# Design review: an antibody Fv against the Doc toxin

The target is the death on curing protein (Doc toxin) from Marinobacter: MKPWKVILTDAALTDLDAILETTLEEFGTLQLKRYTEQIERAIRELEEAGNLAPLLKQRPDIRPGIATYPLAREGKASPHQFYLKMENDAHNQSIIILRVLHQRMDPEAHL

The starting Fv, numbered sequentially along its heavy (H:) and light (L:) chains, whose prefixes distinguish its residues from the target's: VH: QVQLVQSGAEVKKPGASVKVSCKASGYIFTFYLIHWVRQAPGQGLEWMGYILPGSGPTKYNEKFKGKATMTSDTSASTAYMELSSLRSDDTAVYYCARDREGVFGFAYWGQGTTVTVSS VL: DIVMTQSPSTLSASVGDRVTITCKASQSVGIFLAWYQQKPGKAPKLLISDASRLLSGVPSRFSGSGSGTEFTLTISSLQPDDFATYFCQQDVSDTHTFGQGTKLEIK

Predicted starting complex, target first:
């Protein structure tokens, strides 16, 4: 299976920067390492499985073409999730991570 | 592959300053702390502090507060450490290092930058 | 701060020997301890994480054990490439500390 290309927008990178800064300041370096591992695991899952990633959830209620992908895994709560779209062409399959938002934020105000 | 490439050796006089660079590649630069580690000639390793690149926080070993200043430039994927008011006992090799995903410890190291302070 | 103390400071050994290096912490670090190898003029190389987890590409003759305050690094059959200085590091606090090092020399 050909891996999907996962691309983070500048907005998504800025979101992650703020999240990681808060994690470091409030919980220290150990939690930073753990949360970074969760983020990279989620990216790797999307790269390997693409549209078949098991936690992927289509969200036409937010906006057509938008899906979410949670960062939470068993035993570790995380209030953030990826907001993403999928792009296909004849030779490339891409996932564009648009934002990384807290589940309590209004996604329409930020997309 | 993760790579950290440091700036070249520096020879300075007492009272000067020096800015060492550490260019990162092969990973998302803002995801990981960059640590700075000093090794004086014939001595062990001494942790100086870290920065979370971007607008993220720094933390300094108390010994180096006021001596070292850690910054980053995310557009260049480069971390910096500036040493001010150099003295002869600042002569050392200075390393940048990064944590590894999923384990503890510094898995990735720059090649080191030798700073020599002599009159 | 957590003080890391290694013993011995210098160890002379022959190829084929089994060697052990000890690291003691001034307070418990759980399993959050790493071991490094450093050769002259080179950056340190991480060998073992989490007290006993051998990193990929590290020869299986290296092993680590311990928890809490006392840790050991063992080389089961010393090879010529293993003559180097070894450091432990605690990784449980935001103020990382290294042991003073153990120089492993050819006898």
């Amino acid at each position: 299976m050909k891996p999907w290309k996962v691309i983070l927008t500048d907005a998504a990178l800025t979101d992650l920067d703020a999240i990681l800064e808060t994690t470091l300041e409030e919980f220290g370096t150990l939690q930073l390492k753990r949360y970074t591992e969760q983020i990279e695991r989620a990216i790797r899952e999307l790269e390997e499985a693409g549209n078949l990633a098991p936690l992927l959830k289509q969200r036409p209620d937010i906006r057509p073409g938008i899906a979410t992908y949670p960062l939470a895994r068993e035993g570790k709560a995380s209030p953030h999730q990826f907001y993403l779209k999928m792009e296909n062409d004849a030779h490339n399959q891409s996932i564009i991570i648009l934002r990384v938002l807290h589940q309590r934020m209004d996604p329409e105000a930020h997309l | 592959q993760v790579q950290l490439v440091q700036s070249g050796a520096e020879v300075k006089k007492p009272g000067a300053s020096v800015k060492v660079s550490c260019k990162a590649s092969g990973y998302i630069f803002t995801f990981y702390l960059i640590h700075w580690v000093r090794q004086a000639p014939g001595q062990g390793l001494e942790w100086m502090g870290y920065i979370l690149p971007g607008s993220g926080p720094t933390k300094y070993n108390e010994k180096f507060k006021g001596k070292a200043t850690m910054t980053s430039d995310t557009s260049a994927s480069t971390a910096y450490m500036e040493l001010s008011s150099l003295r002869s006992d600042d002569t050392a090799v200075y390393y940048c290092a990064r944590d590894r995903e999923g384990v503890f410890g510094f898995a990735y190291w720059g090649q080191g930058t030798t700073v020599t302070v002599s009159s | 701060d957590i003080v890391m103390t290694q013993s011995p400071s210098t160890l002379s050994a022959s190829v084929g020997d089994r060697v052990t290096i000890t690291c003691k912490a001034s307070q418990s670090v759980g399993i959050f301890l790493a071991w490094y190898q450093q050769k002259p003029g080179k950056a340190p190389k991480l060998l073992i994480s989490d007290a006993s987890r051998l990193l990929s590409g590290v020869p299986s003759r290296f092993s680590g054990s311990g928890s809490g305050t006392e840790f050991t690094l063992t080389i089961s059959s010393l090879q010529p490439d293993d003559f180097a200085t070894y450091f432990c590091q605690q990784d449980v606090s935001d103020t990382h500390t290294f042991g003073q090092g153990t120089k492993l020399e050819i006898k």

All structures and effects on binding are computed, and none has been tested experimentally.

## Trial 1: H:Gly56 to Arg

If H:Gly56 to Arg is tested, it should come out behind the starting design, which remains the template, meaning the best design so far. The glycine sits in CDR-H2 and makes no lasting contact with the target. The arginine variant cannot be placed reliably, so no contact explains the loss, though the loop may depend on glycine's backbone freedom.

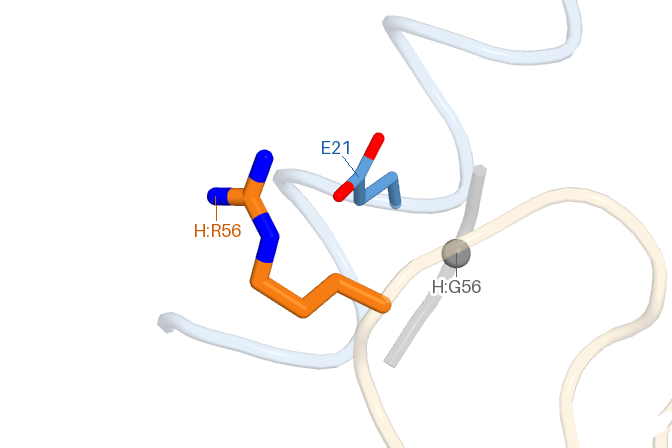
H:Gly56 to Arg near target Glu21, with the old residue in gray, the new side chain in orange and the target in blue. Throughout, dashed lines are the polar contacts of just the one model drawn; some don't hold up in repeat predictions, and the text doesn't count them.

## Trial 2: H:Pro57 to Arg

Per the model, binding moves sharply upward after H:Pro57 to Arg. The CDR-H2 proline rests against Glu21, Leu24 and Glu25 on a target helix but offers the acids no countercharge. Arginine stays against Glu25 and forms salt bridges with both glutamates. That pairing probably drives the gain, even though H:Phe31 loses contact with Leu20. H:Arg57 joins the template.

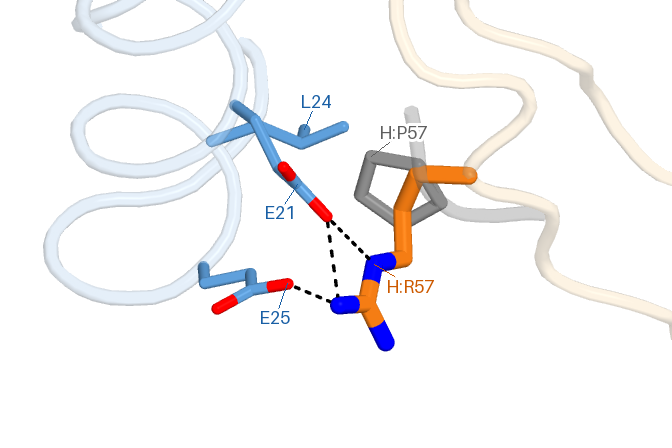
H:Pro57 to Arg, with target Glu21, Leu24 and Glu25.

## Trial 3: H:Phe31 to Leu

According to the prediction, the H:Phe31 to Leu variant binds about as well as the template. In CDR-H1, the phenylalanine lies on a largely hydrophobic patch formed by Leu16, Ile39, Glu40 and Ile43. Leucine keeps Ile39 and Glu40, gives up the others and makes a backbone hydrogen bond to Thr36. Elsewhere, L:Asp94 meets Gly28, and H:Glu101 nears the similarly charged Glu40. The changes appear to balance, and the template keeps phenylalanine.

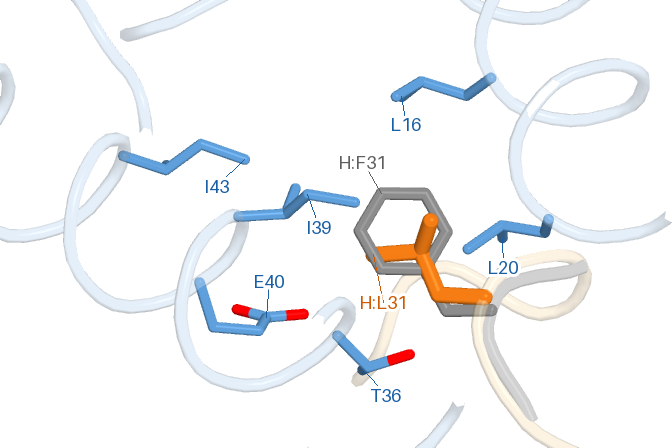
H:Phe31 to Leu among target Leu16, Thr36, Ile39, Glu40 and Ile43.

## Trial 4: H:Leu52 to Thr

The H:Leu52 to Thr variant should bind far less tightly than the template. This CDR-H2 leucine covers Leu20, Glu21 and Leu24, while the threonine variant has no dependable modeled position on the target. A shorter, partly polar side chain probably cannot cover the target's leucines as well. The swap is dropped.

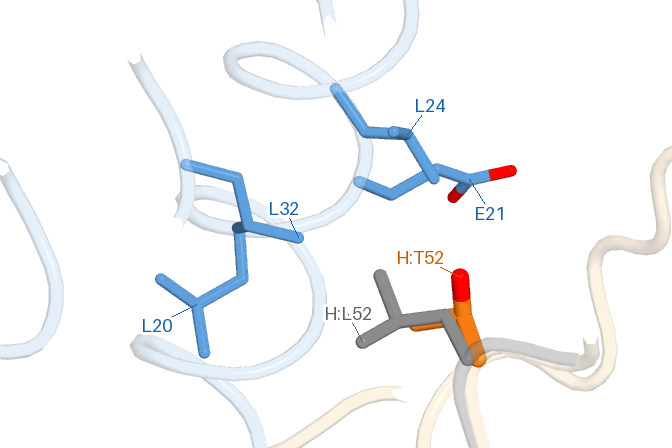
H:Leu52 to Thr overlaid on the template's pose, with target Leu20, Glu21, Leu24 and Leu32.

## Trial 5: H:Phe31 to Tyr

The modeling suggests that H:Phe31 to Tyr greatly loosens binding. Tyrosine adds only a hydroxyl to the ring that contacts Leu16, Ile39, Glu40 and Ile43, yet the arrangement of the complex becomes uncertain. Since leucine is tolerated, the likely cost is forcing a longer, polar tip into a hydrophobic patch. Phenylalanine stays.

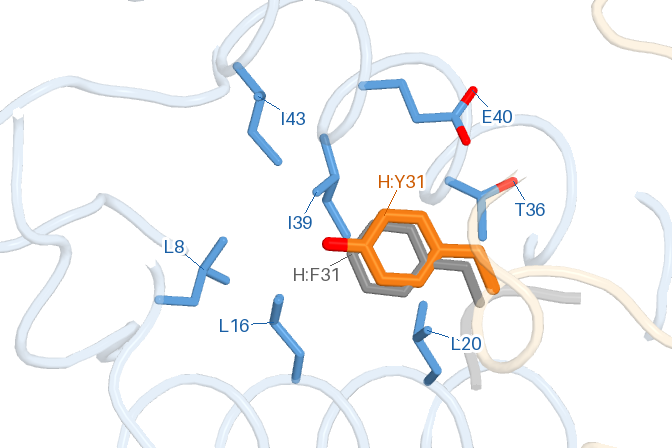
H:Phe31 to Tyr, with target Leu8, Leu16, Leu20, Ile39, Glu40 and Ile43.

## Trial 6: H:Thr30 to Trp

If tested, H:Thr30 to Trp should finish far behind the template. The CDR-H1 threonine only grazes Asp17 and Leu20, and tryptophan yields no trustworthy complex. Light contact need not mean spare room, and the large indole may crowd the target helix or its own loop. The template is unchanged.

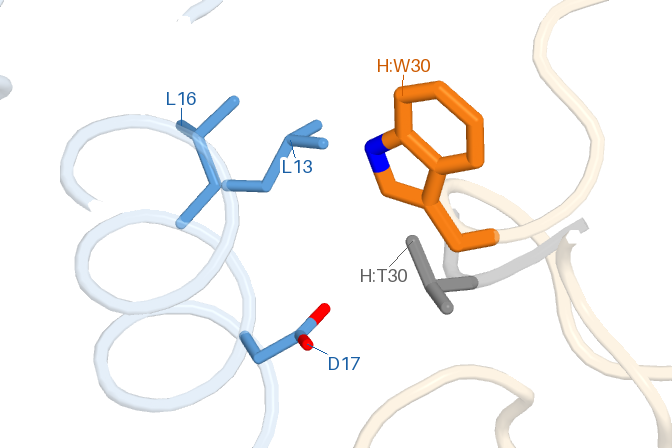
H:Thr30 to Trp beside target Leu13, Leu16 and Asp17.

## Trial 7: H:Ser55 to His

Per the model, binding falls steeply after H:Ser55 to His. The serine sits against Glu21, which also pairs with H:Arg57. The histidine variant's placement is too doubtful to supply new contacts, but a ring may be too bulky where CDR-H2 runs close to the helix. Serine is retained.

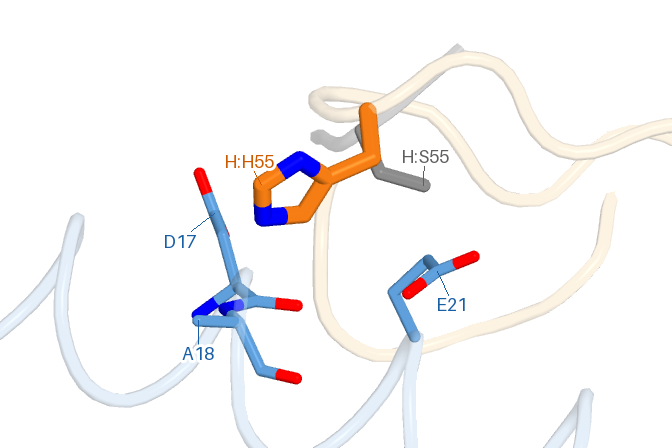
H:Ser55 to His, with target Asp17, Ala18 and Glu21.

## Trial 8: H:Gly54 to Tyr

According to the prediction, the H:Gly54 to Tyr variant binds much worse than the template. This CDR-H2 glycine just brushes Asp17, and with tyrosine the model settles on no convincing binding mode. The position may lack space for a side chain, or need a backbone shape that favors glycine. The swap is not kept.

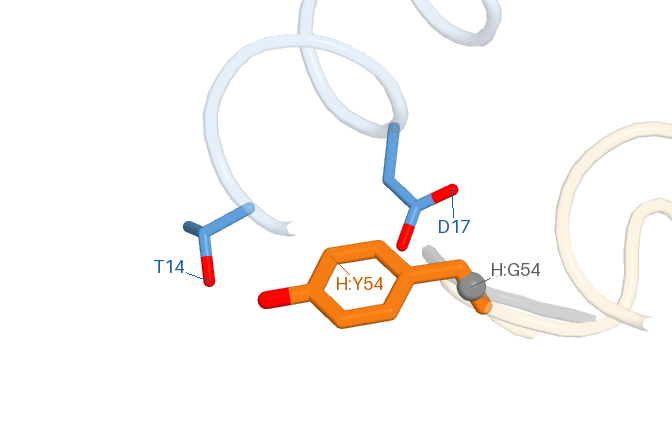
H:Gly54 to Tyr near target Thr14 and Asp17.

## Trial 9: L:Asp94 to Ala

The L:Asp94 to Ala variant should bind less tightly than the template. The CDR-L3 aspartate lies against Thr29 and hydrogen-bonds to its backbone, where a target loop enters a helix. Backbone NH groups at the start of a helix often lack partners, which suits a carboxylate. Alanine cannot accept such a bond and keeps no consistent contact, which probably explains the loss. Aspartate stays.

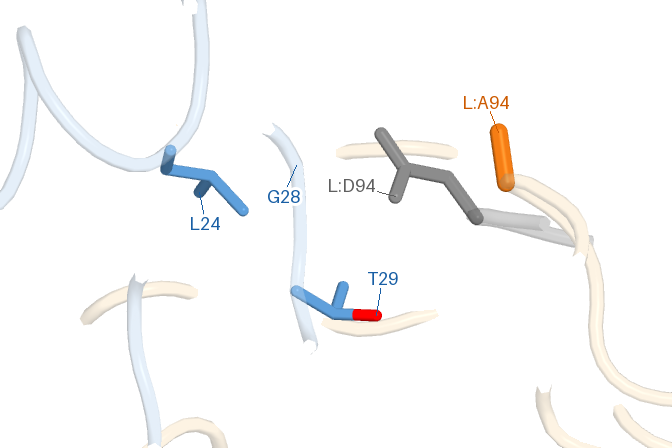
L:Asp94 to Ala, with target Leu24, Gly28 and Thr29.

## Trial 10: H:Arg57 to Lys

The modeled complex suggests that H:Arg57 to Lys leaves binding essentially unchanged. Lysine preserves the packing and salt bridge with Glu25 but lacks arginine's bridge to Glu21. Given how much weaker proline is predicted to be, a positive charge near Glu25 seems to matter more than reaching both acids. The template keeps arginine.

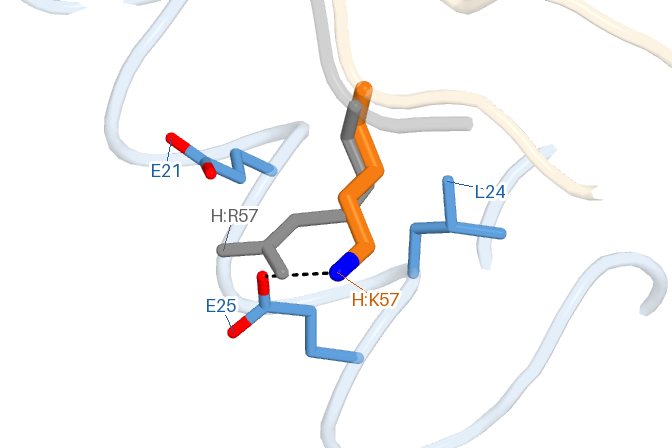
H:Arg57 to Lys beside target Glu21, Leu24 and Glu25.

## Trial 11: H:Phe104 to Trp

If H:Phe104 to Trp is tested, it should come out roughly level with the template. Either ring at this CDR-H3 position rests on Leu30 and Lys33. With tryptophan, H:Arg100 gains a backbone hydrogen bond to Lys33, and H:Glu101 meets Glu37 while approaching the negative Glu40. However, Lys33 loses its packing with H:Asp99 and its salt bridge with L:Asp91. The gains and losses seem to cancel, and the swap is not adopted.

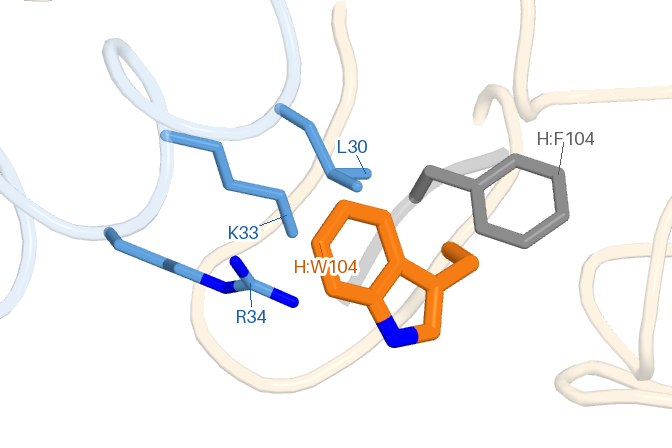
H:Phe104 to Trp, with target Leu30, Lys33 and Arg34.

## Trial 12: H:Phe104 to His

Per the model, binding moves upward after H:Phe104 to His. The smaller, more polar ring releases Leu30 and stays against Lys33. As with tryptophan, H:Arg100 gains a backbone hydrogen bond to Lys33, H:Glu101 contacts Glu37 and nears Glu40, and L:Asp91 loses its salt bridge. This time, though, H:Asp99 keeps its packing against Lys33. Histidine may let the loop settle around the lysine more comfortably than either larger ring. H:His104 joins the template.

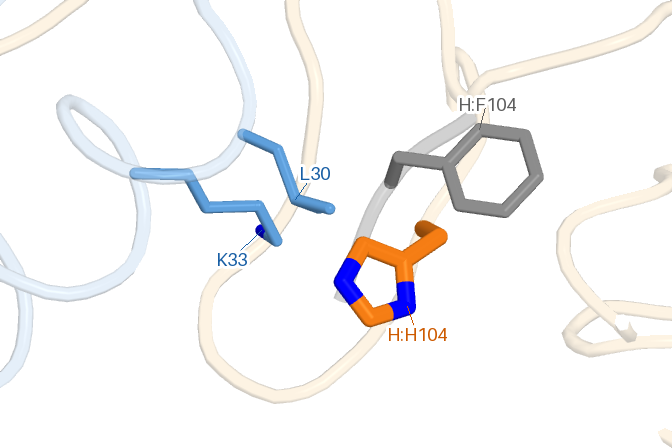
H:Phe104 to His beside target Leu30 and Lys33.

## Trial 13: L:Asp94 to Leu

According to the prediction, the L:Asp94 to Leu variant binds far worse than the template. The aspartate now contacts Gly28 and Thr29, with hydrogen bonds to the threonine's backbone and side chain. Leucine still touches Thr29 but makes neither bond. The heavy chain also suffers: H:Phe31 loses a backbone hydrogen bond to Thr36, H:Tyr32 its packing with Thr36, and H:Arg57 its bridge to Glu21. The nonpolar bulk may shift how the whole Fv sits. The swap is dropped.

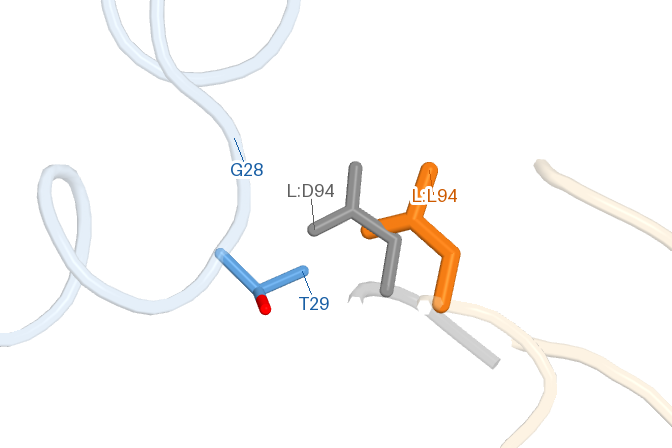
L:Asp94 to Leu, with target Gly28 and Thr29.

## Trial 14: L:Asp94 to Thr

The L:Asp94 to Thr variant should hold the target less tightly than the template does. Threonine makes only glancing contact with Thr29, without aspartate's hydrogen bonds, and H:Arg57 loses contact with Leu24. Polarity alone appears insufficient. Together with alanine and leucine, this points to a need for the carboxylate's reach and bonding geometry. Aspartate is retained.

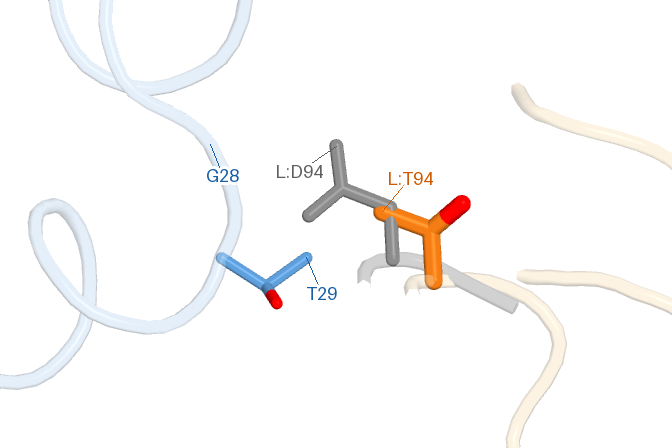
L:Asp94 to Thr near target Gly28 and Thr29.

## Trial 15: H:Gly54 to Ala

The modeled complex suggests that H:Gly54 to Ala loosens binding severely. Alanine rests against Asp17, which glycine hardly reaches, and H:Ser55 gains a hydrogen bond to Glu21. These added contacts do not explain the loss. Since both a methyl group and a tyrosine ring fare badly, CDR-H2 may need a conformation here that only glycine adopts easily. Glycine stays.

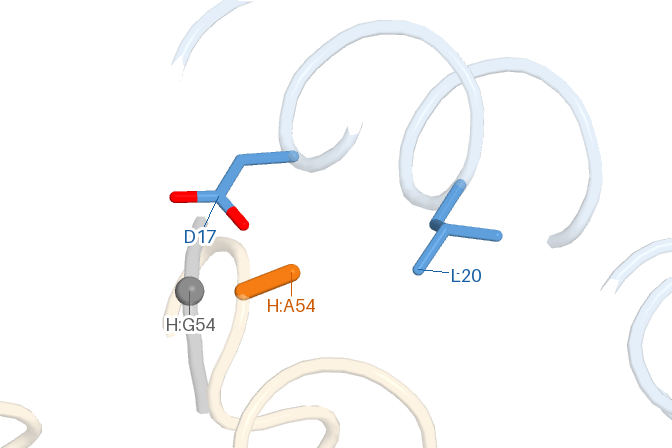
H:Gly54 to Ala, with target Asp17 and Leu20.

## Trial 16: H:Phe31 to Ser

If tested, H:Phe31 to Ser should trail the template by a wide margin. The ring currently contacts Leu16, Thr36, Ile39, Glu40 and Ile43, and the residue makes a backbone hydrogen bond to Thr36. The serine variant cannot be positioned with any certainty. Small and polar, serine probably leaves bare the patch that phenylalanine or leucine covers. The template is unchanged.

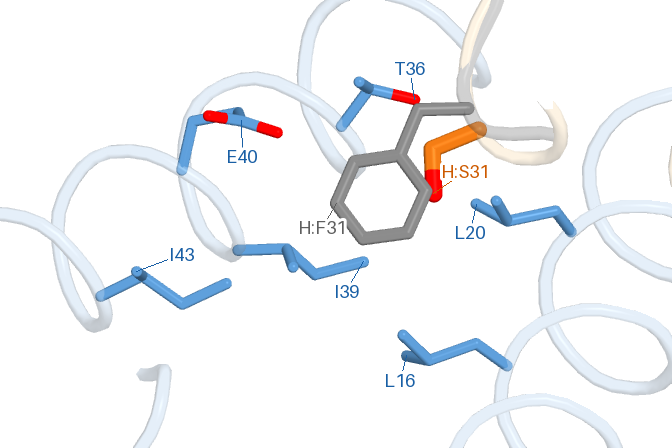
H:Phe31 to Ser among target Leu16, Thr36, Ile39, Glu40 and Ile43.

## Trial 17: L:Asp91 to Val

Per the model, binding improves after L:Asp91 to Val. At this CDR-L3 position, both side chains only skim Leu30, so direct contacts do not account for the gain. The aspartate has lacked its salt bridge to Lys33 since trial 12, and valine may remove the cost of an unpaired charge near a hydrophobic surface. The benefit could therefore depend on H:His104. L:Val91 joins the template.

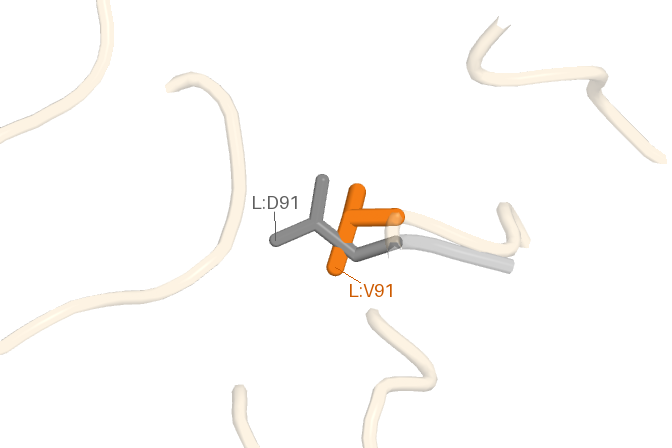
L:Asp91 to Val, with no target residue close enough to be drawn.

## The resulting design

The best design carries H:Pro57 to Arg, H:Phe104 to His and L:Asp91 to Val, and is predicted to bind far better than the starting Fv, with a confidently modeled interface.

Its sequence is: VH: QVQLVQSGAEVKKPGASVKVSCKASGYIFTFYLIHWVRQAPGQGLEWMGYILPGSGRTKYNEKFKGKATMTSDTSASTAYMELSSLRSDDTAVYYCARDREGVHGFAYWGQGTTVTVSS VL: DIVMTQSPSTLSASVGDRVTITCKASQSVGIFLAWYQQKPGKAPKLLISDASRLLSGVPSRFSGSGSGTEFTLTISSLQPDDFATYFCQQVVSDTHTFGQGTKLEIK

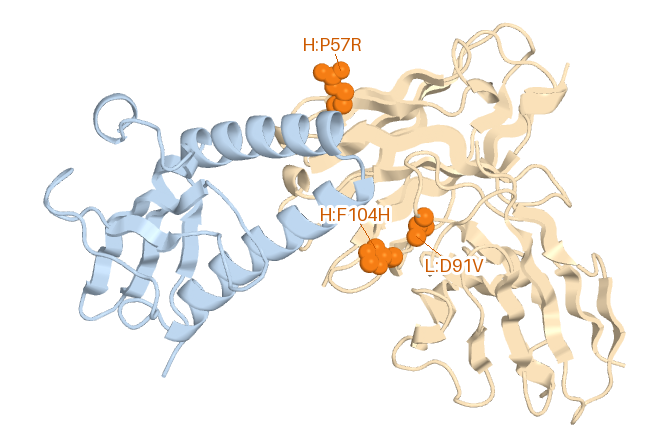
The final complex, with the target in pale blue, the binder in pale orange and the side chains that differ from the start as orange spheres.

## What this target wants from a binder

On this mostly helical site, the predictions favor nonpolar cover for the hydrophobic patches: Phe or Leu at H:31 against Ile39 and its neighbors, and Leu at H:52 over Leu20 and Leu24. They also favor specific polar partners: Arg or Lys at H:57 beside Glu21 and Glu25, and Asp at L:94 to hydrogen-bond with Thr29.

Around Lys33, which CDR-H3 holds through the H:Asp99 salt bridge and backbone hydrogen bonds, the model prefers His at H:104 and, in that setting, Val at L:91. H:Tyr32, H:Leu33 and H:Tyr50 also line the interface, but no swap tests them.

The predictions argue against replacing H:Gly54, placing Arg at H:56, or adding rings at H:30 or H:55. They likewise disfavor Tyr or Ser at H:31, Thr at H:52, and removing the carboxylate at L:94. Small heavy-chain residues that make little contact with this target are best not assumed to have room to grow.